The chemical problem here is how to grip a mostly helical surface that mixes leucines, alanines and tryptophans with charged side chains. A binder has to cover the greasy parts without stranding the polar ones. The target is an ESAT-6-like protein from Thomonosporaceae's actinobacterial world, specifically the family Thermomonosporaceae, and the binder is a nanobody. Every structure and outcome below is computed, and none has been tested at the bench.

Target sequence: MSYSSMDFGAMQQAYATFQAKFTQMQSELDDLEKSVESKLAQWEDDAKNAYFDAKRQWEQSAQEIGRVLQQLGEVINFSSETGQSTVRTNVNLISG

Starting nanobody: DVQLQESGGGSVQAGGSLTLSCTASGLISSITMMGWYRQAPGKERELIATIFPFGITNYKDSVQGRFIITRDNTGDNTKSTVTLQMNRLKPEDTAVYYCNTRNLETGASTWGQGTRVTVSS

Predicted complex (target, then binder):
Amino acid sequence: MSYSSMDFGAMQQAYATFQAKFTQMQSELDDLEKSVESKLAQWEDDAKNAYFDAKRQWEQSAQEIGRVLQQLGEVINFSSETGQSTVRTNVNLISG
Amino acid sequence: DVQLQESGGGSVQAGGSLTLSCTASGLISSITMMGWYRQAPGKERELIATIFPFGITNYKDSVQGRFIITRDNTGDNTKSTVTLQMNRLKPEDTAVYYCNTRNLETGASTWGQGTRVTVSS
């Protein structure tokens, strides 16, 4: 099964965009955590507990999203190499 | 400054449902925690439901599974609405319910005036 080079390029561009947005989100979360935790002594106990629970959930979600993005990148790279190899092989057979 | 307006309080029979609404007006940062506190007569005010950036929620054990907090997450800085759907209400849920926002970047916190909920047996 082969794909056009246009479809492959669109997939690569979409992946790069999602990866950049995820990296931006991680940076924003890191900044948020630093800001909150520098002022956490002023928070009541219930609010502190809610924050740390939310932080755990953020961290778990970020790890899962990162894992899914890594897997997607591997699939896209494999499909690109297989498609490019198929095109080169066909061109060489035709040319040769 | 952020200003908060709660609505939706009232009287209901045990087992009933109520929906509280909290509209925040003014500048609302995308990194704002919003939540509901309640204070029953003679008791300390307690945090019962919270919604954080990215839609992550937290509930006090006494309301988990009965109350649902949601936020209209538009991301703009004009208005934001947080809703507390309260199901299977019990007499011990009788309290004044307060909406609260906290800017996570600055620590600034704003309180609503409160809305009374009375649950009859």
């Amino acid at each position: 099964m082969s794909y056009s080079s246009m479809d492959f390029g669109a997939m690569q561009q979409a992946y790069a965009t999602f990866q950049a947005k995820f990296t931006q989100m991680q940076s924003e979360l890191d900044d948020l955590e630093k800001s909150v935790e520098s002022k956490l002594a002023q928070w009541e106990d219930d609010a502190k507990n809610a924050y740390f629970d939310a932080k755990r959930q953020w961290e778990q979600s970020a790890q899962e999203i990162g894992r899914v993005l890594q897997q997607l990148g591997e699939v896209i790279n494999f499909s690109s190499e297989t498609g490019q190899s198929t095109v080169r092989t066909n061109v060489n057979l035709i040319s040769g | 400054d952020v200003q908060l307006q709660e609505s939706g309080g009232g009287s209901v029979q045990a087992g009933g449902s109520l929906t509280l609404s909290c509209t925040a007006s003014g500048l609302i940062s995308s990194i704002t925690m919003m939540g509901w506190y309640r204070q029953a007569p003679g008791k300390e005010r307690e945090l019962i439901a919270t919604i954080f950036p990215f839609g992550i929620t937290n509930y006090k054990d006494s309301v988990q599974g009965r109350f649902i907090i949601t936020r209209d997450n538009t991301g703009d800085n004009t208005k934001s609405t947080v809703t507390l759907q309260m199901n299977r209400l019990k007499p011990e849920d009788t309290a004044v319910y307060y909406c609260n926002t906290r800017n996570l970047e600055t620590g600034a916190s704003t309180w609503g005036q409160g809305t009374r909920v009375t649950v009859s047996s």

Numbering runs sequentially along each chain, with no antibody scheme. Swaps are always in the binder, and target residues are labelled as such. Each mutant is built on the working design, meaning the best so far, and compared with it.

The first swap is F54->Y in CDR2, where the phenylalanine rests against target M25 and L29. The mutant is superior by the score and becomes the working design. Tyrosine keeps both contacts and adds a hydrogen bond to target E28, although binder E105 loses a backbone bond to target S35. The hydroxyl probably suits this spot because a carboxylate borders the greasy patch.

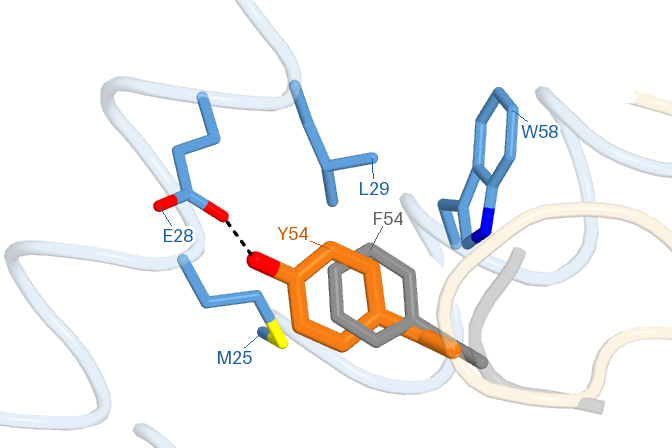
F54->Y near target M25, E28, L29 and W58, with the old side chain gray, the new one orange and target residues blue. In every panel, a dashed line is a polar contact in that particular model; the text goes by what most predictions agree on, which may be fewer bonds.

Next, Y54->F removes that hydroxyl, while R102->H in CDR3 replaces an arginine that lies against target W43 and forms a salt bridge with target E44. The score puts this mutant far behind, and it has no reliable placement on the target. Since the starting design docks with F54, suspicion falls on histidine, which is shorter than arginine and mostly uncharged.

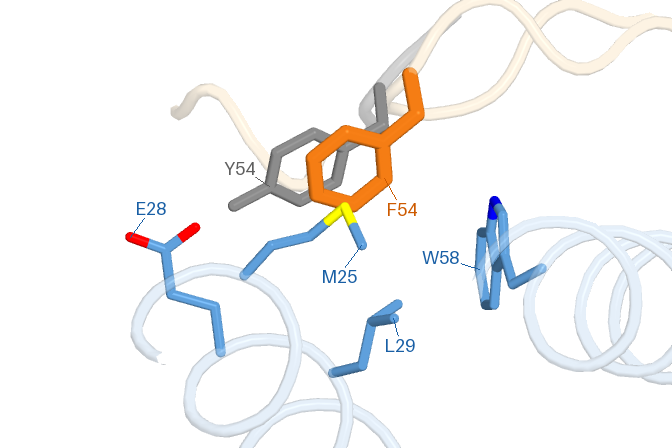
Y54->F beside target M25, E28, L29 and W58.

Another mutant combines Y54->F, again giving up the bond to target E28, with T106->P at a CDR3 threonine that only grazes target K39. It is far inferior, and its docking is uncertain. Proline is the only difference from the starting sequence, so its constrained backbone may be disturbing the loop.

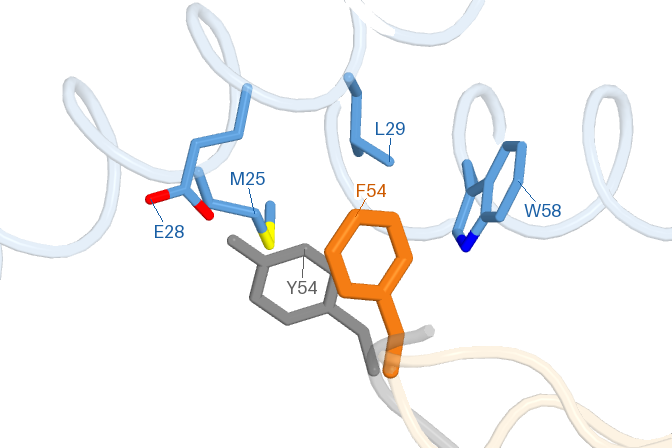
Y54->F overlaid on the working design's pose, near target M25, E28 and L29.

P53->M changes a CDR2 proline whose backbone hydrogen-bonds to target W58. This swap alone is markedly inferior by the score, leaving no dependable pose. Methionine has the same backbone carbonyl, so the likelier trouble is added bulk or the loss of proline's hold on the loop shape.

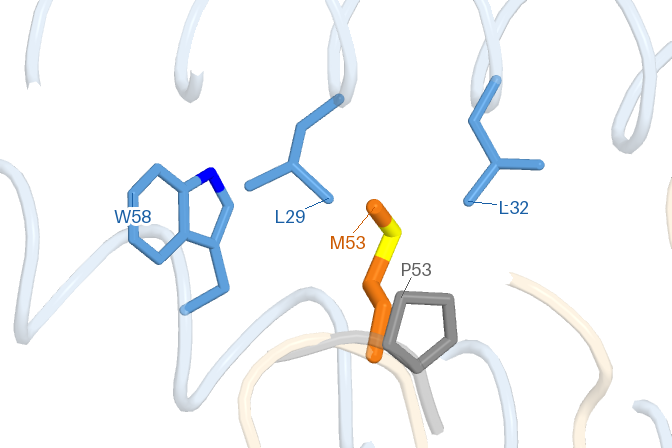
P53->M among target L29, L32 and W58.

Now take F52->L with Y54->D. In CDR2, F52 nestles against target A50, Y51, A54 and W58, while Y54 covers target M25 and L29 and bonds to target E28. The result is far inferior, with no convincing complex. Leucine offers less surface than the ring, and aspartate would put negative charge beside a glutamate, so either could be responsible.

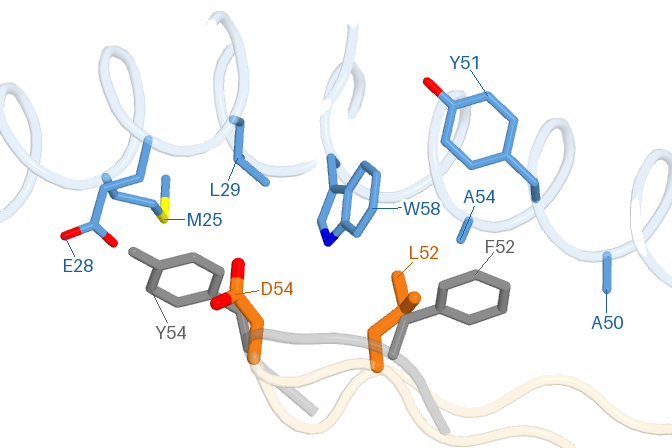
F52->L and Y54->D overlaid on the working design's pose, near target E28, L29, Y51 and W58.

I31->D in CDR1 comes with L104->I in CDR3. Both original side chains touch target L32, and L104 also reaches target V36 and W43. By the score, the pair is much inferior. D31 makes no lasting contact, and I104 keeps target L32 and V36 but misses W43. Binder P53 loses its bond to target W58 and meets target L32, while binder Y54 leans on target E28. Thinner hydrophobic coverage is a plausible cause, though neither swap is isolated.

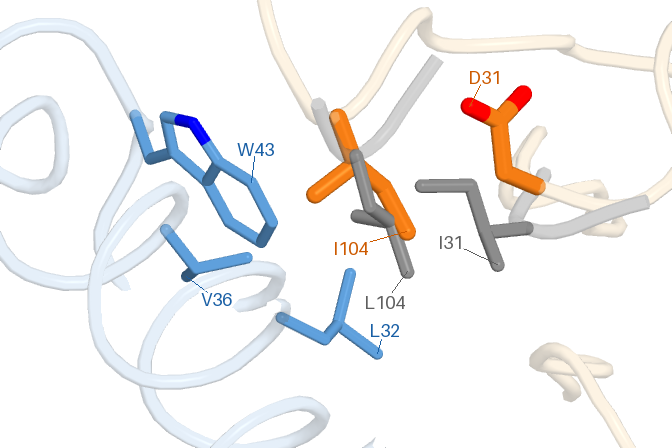
L104->I and I31->D around target L32, V36 and W43.

F52->R and I56->Y alter two CDR2 residues that share target A54 and W58, with F52 also touching target A50 and Y51, and I56 target Q57. This mutant proves far inferior and cannot be placed with confidence. Arginine may bring charge into a largely nonpolar patch, and tyrosine may crowd the helix.

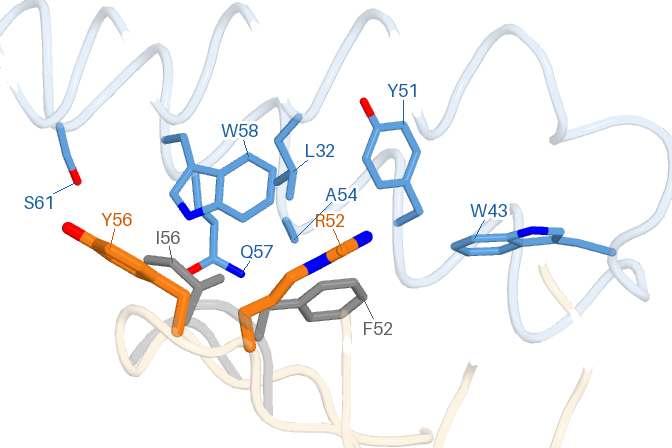
F52->R and I56->Y overlaid on the working design's pose, near target Y51, A54, Q57 and W58.

I56->V and N58->V work along the same helix. I56 lies against target A54, Q57 and W58, and N58 touches target A50 and D53, hydrogen-bonding to the latter. The score rates the mutant superior, so both valines join Y54 in the working design. V56 keeps all of isoleucine's partners. V58 gives up the hydrogen bond but still touches target A50 and D53, and adds target A54. Alanines leave a shallow, nonpolar stretch of helix that compact side chains may fit well, although the credit belongs to the pair.

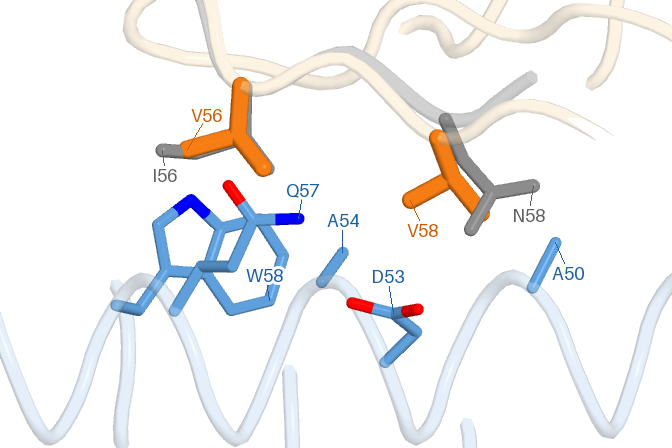
N58->V and I56->V along target A50, D53, A54, Q57 and W58.

P53->T is paired with V58->L. The proline now touches target W58 as well as bonding to it, and the valine sits over target A50, D53 and A54. The outcome is far inferior, with no settled pose. Losing proline again could explain it, but so could the longer leucine.

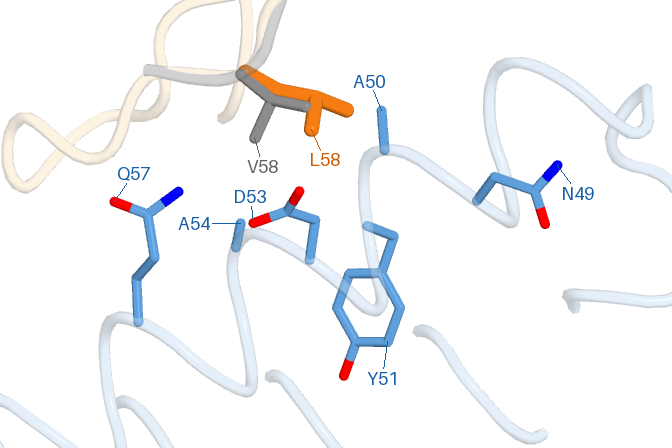
V58->L overlaid on the working design's pose, near target A50, D53 and A54.

F52->L returns, this time with Y54->N, removing the ring that meets target A50, Y51, A54 and W58 and the ring that meets target M25, E28 and L29. The mutant is heavily inferior by the score, and its position is unresolved. Asparagine is neutral, so charge repulsion is not needed for this kind of result. Lost aromatic surface is a likelier common thread with the aspartate mutant.

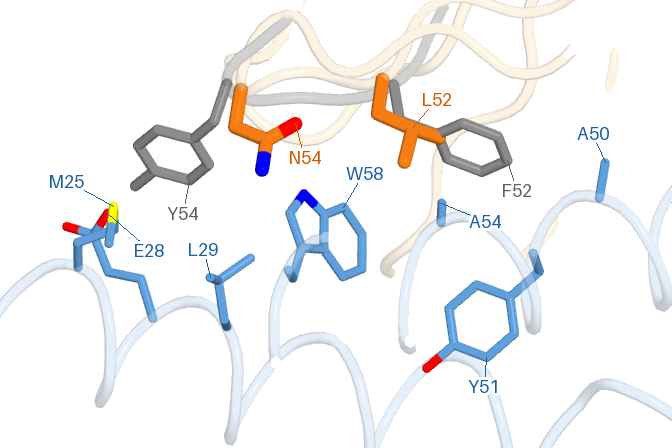
F52->L and Y54->N overlaid on the working design's pose, near target M25, L29, Y51 and W58.

V58->A trims the side chain over target A50, D53 and A54, and R102->K changes the partner of target W43 and E44. Together they are far inferior, yielding no trustworthy complex. Lysine keeps the charge but lacks arginine's flat guanidinium group, which can lie against an aromatic ring. That may matter, or alanine may simply be too small.

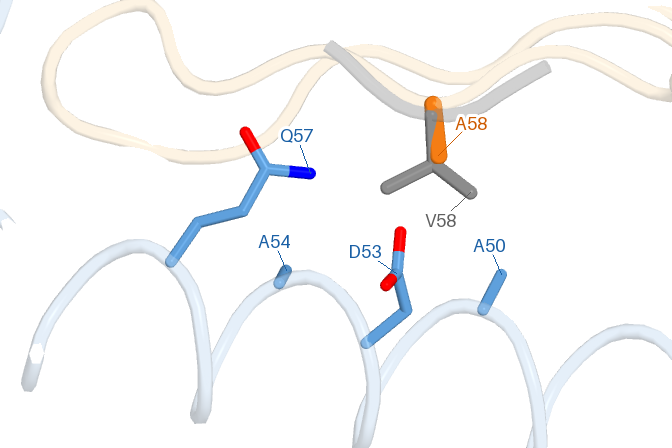
V58->A facing target A50, D53, A54 and Q57.

T57->K replaces a CDR2 residue that hydrogen-bonds to target Q57 through its backbone. The score finds it far inferior, and the docking becomes unreliable. Lysine could make the same backbone bond, so the contacts don't explain this one.

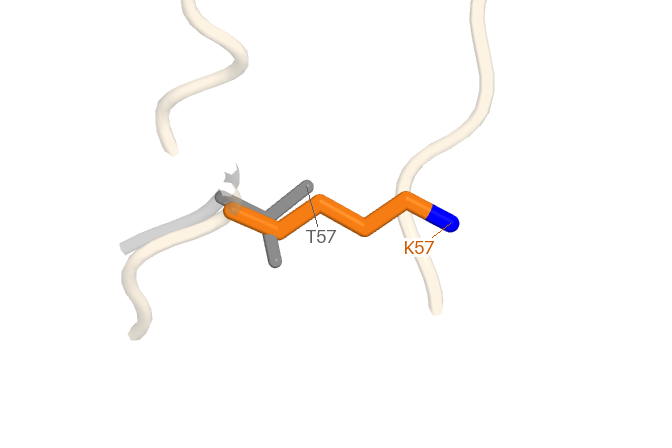
T57->K overlaid on the working design's pose, with no target residue close enough to draw.

Then come I31->M, at the contact with target L32, and R102->W, at the contact with target W43 and E44. This combination is inferior by a wide margin, with no clear pose. Tryptophan cannot form the salt bridge, and methionine is more flexible than isoleucine, so both are suspects.

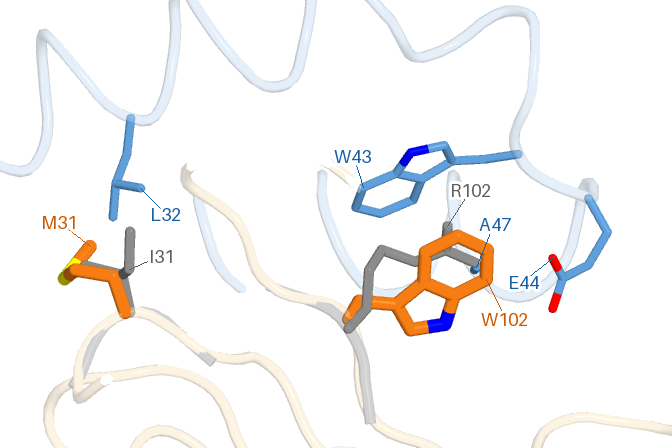
R102->W and I31->M overlaid on the working design's pose, near target L32, W43 and E44.

I31->R changes that same neighbor of target L32, alongside E105->Q at a CDR3 residue whose backbone bonds to target K39. The mutant comes out far inferior and lacks a credible placement. Arginine puts a charge against leucine, while glutamine removes one that may attract the target's lysine. Their effects cannot be separated.

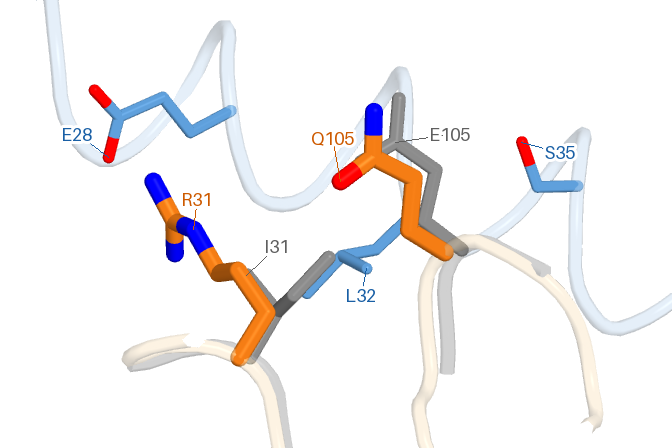
I31->R and E105->Q overlaid on the working design's pose, near target E28, L32 and S35.

V58->I adds a carbon over target A50, D53 and A54, while R102->S shortens the side chain that reaches target W43 and E44. By the score this is far inferior, and no firm pose emerges. Serine can supply neither arginine's reach nor its charge, which seems the larger disruption, but isoleucine is not cleared.

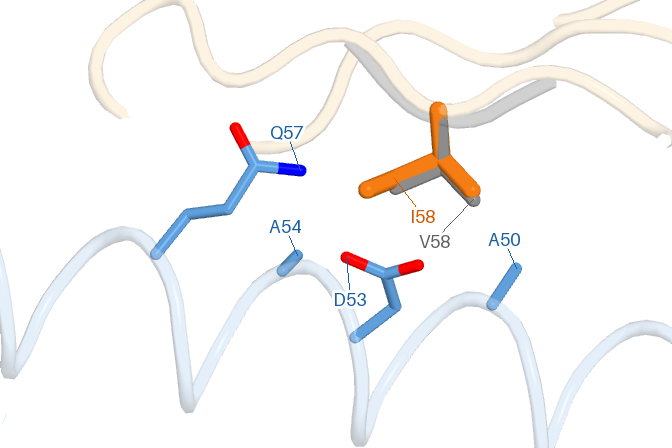
V58->I overlaid on the working design's pose, near target A50, D53 and A54.

I28->K and S30->H change two CDR1 residues, neither in steady contact with the target. The mutant is superior by the score, and both swaps carry into the working design. K28 still makes no lasting contact, and H30 just brushes target L32. Binder P53 now rests against target L32 instead of W58, keeping its backbone bond to the latter. A small adjustment of the loops is possible, but the contacts offer no clear explanation.

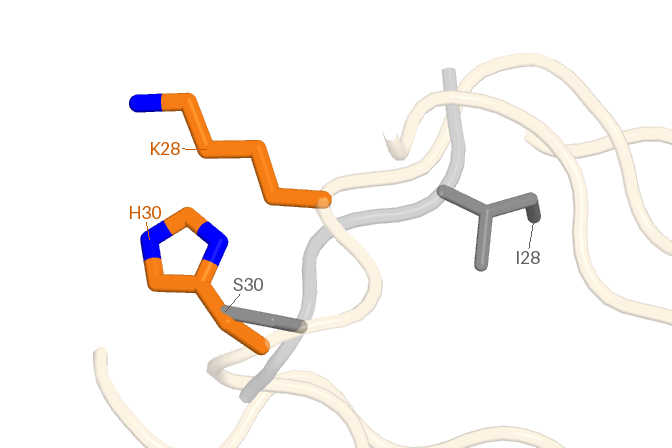
S30->H and I28->K, with no target residue close enough to draw.

V56->Y and L104->Y put rings where valine meets target A54, Q57 and W58 and where leucine meets target L32, V36 and W43. The pair is far inferior, with no well-defined docking. Either ring may be too bulky for its site, and the earlier mutant with tyrosine at binder position 56 fits that reading.

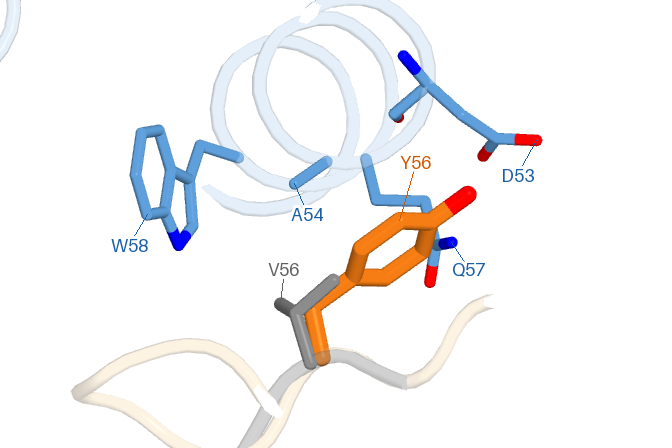
V56->Y overlaid on the working design's pose, near target D53, A54, Q57 and W58.

The best design overall carries I28->K, S30->H, F54->Y, I56->V and N58->V. It is far superior to the starting nanobody by the score, and its interface is predicted with confidence.

Final nanobody: DVQLQESGGGSVQAGGSLTLSCTASGLKSHITMMGWYRQAPGKERELIATIFPYGVTVYKDSVQGRFIITRDNTGDNTKSTVTLQMNRLKPEDTAVYYCNTRNLETGASTWGQGTRVTVSS

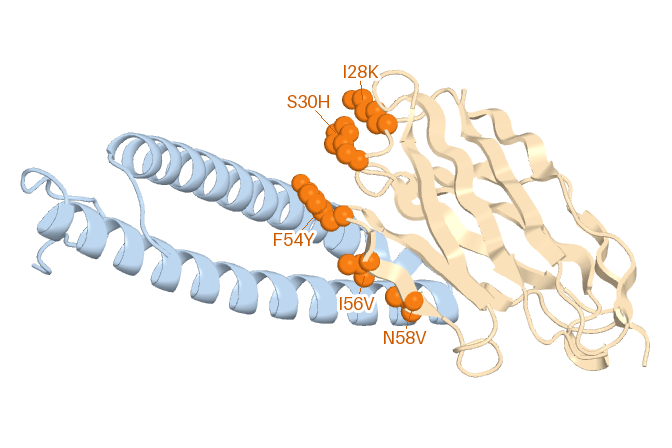
The whole final complex, with the target pale blue, the binder pale orange and side chains that differ from the start as orange spheres.

For this target, the predictions favor a mostly hydrophobic CDR2 with polar groups at its edges. That means aromatic F52 against target A50, Y51, A54 and W58, and Y54 covering target M25 and L29 while bonding to target E28. Compact valines at binder positions 56 and 58 suit the alanine-rich helix face. Binder P53 and T57 make backbone bonds to target W58 and Q57, and each fares badly when replaced alone.

Elsewhere, the modelled interface favors aliphatic I31 and L104 around target L32, with L104 extending to target V36 and W43. Binder R102 serves both target W43 and E44, and binder E105 bonds through its backbone to target K39. The framework contributes too, though it is never varied here: M33 meets target W43, Y37 bonds to target E44, and L47 and K60 engage target D46. Lysine and histidine at binder positions 28 and 30 are favored as a pair.

The predictions argue against losing the CDR2 rings, replacing R102, putting charge at binder position 31, adding large rings at 56 or 104, and introducing proline at 106. Most of those warnings come from double swaps, so they are firmer for the combinations than for any one residue.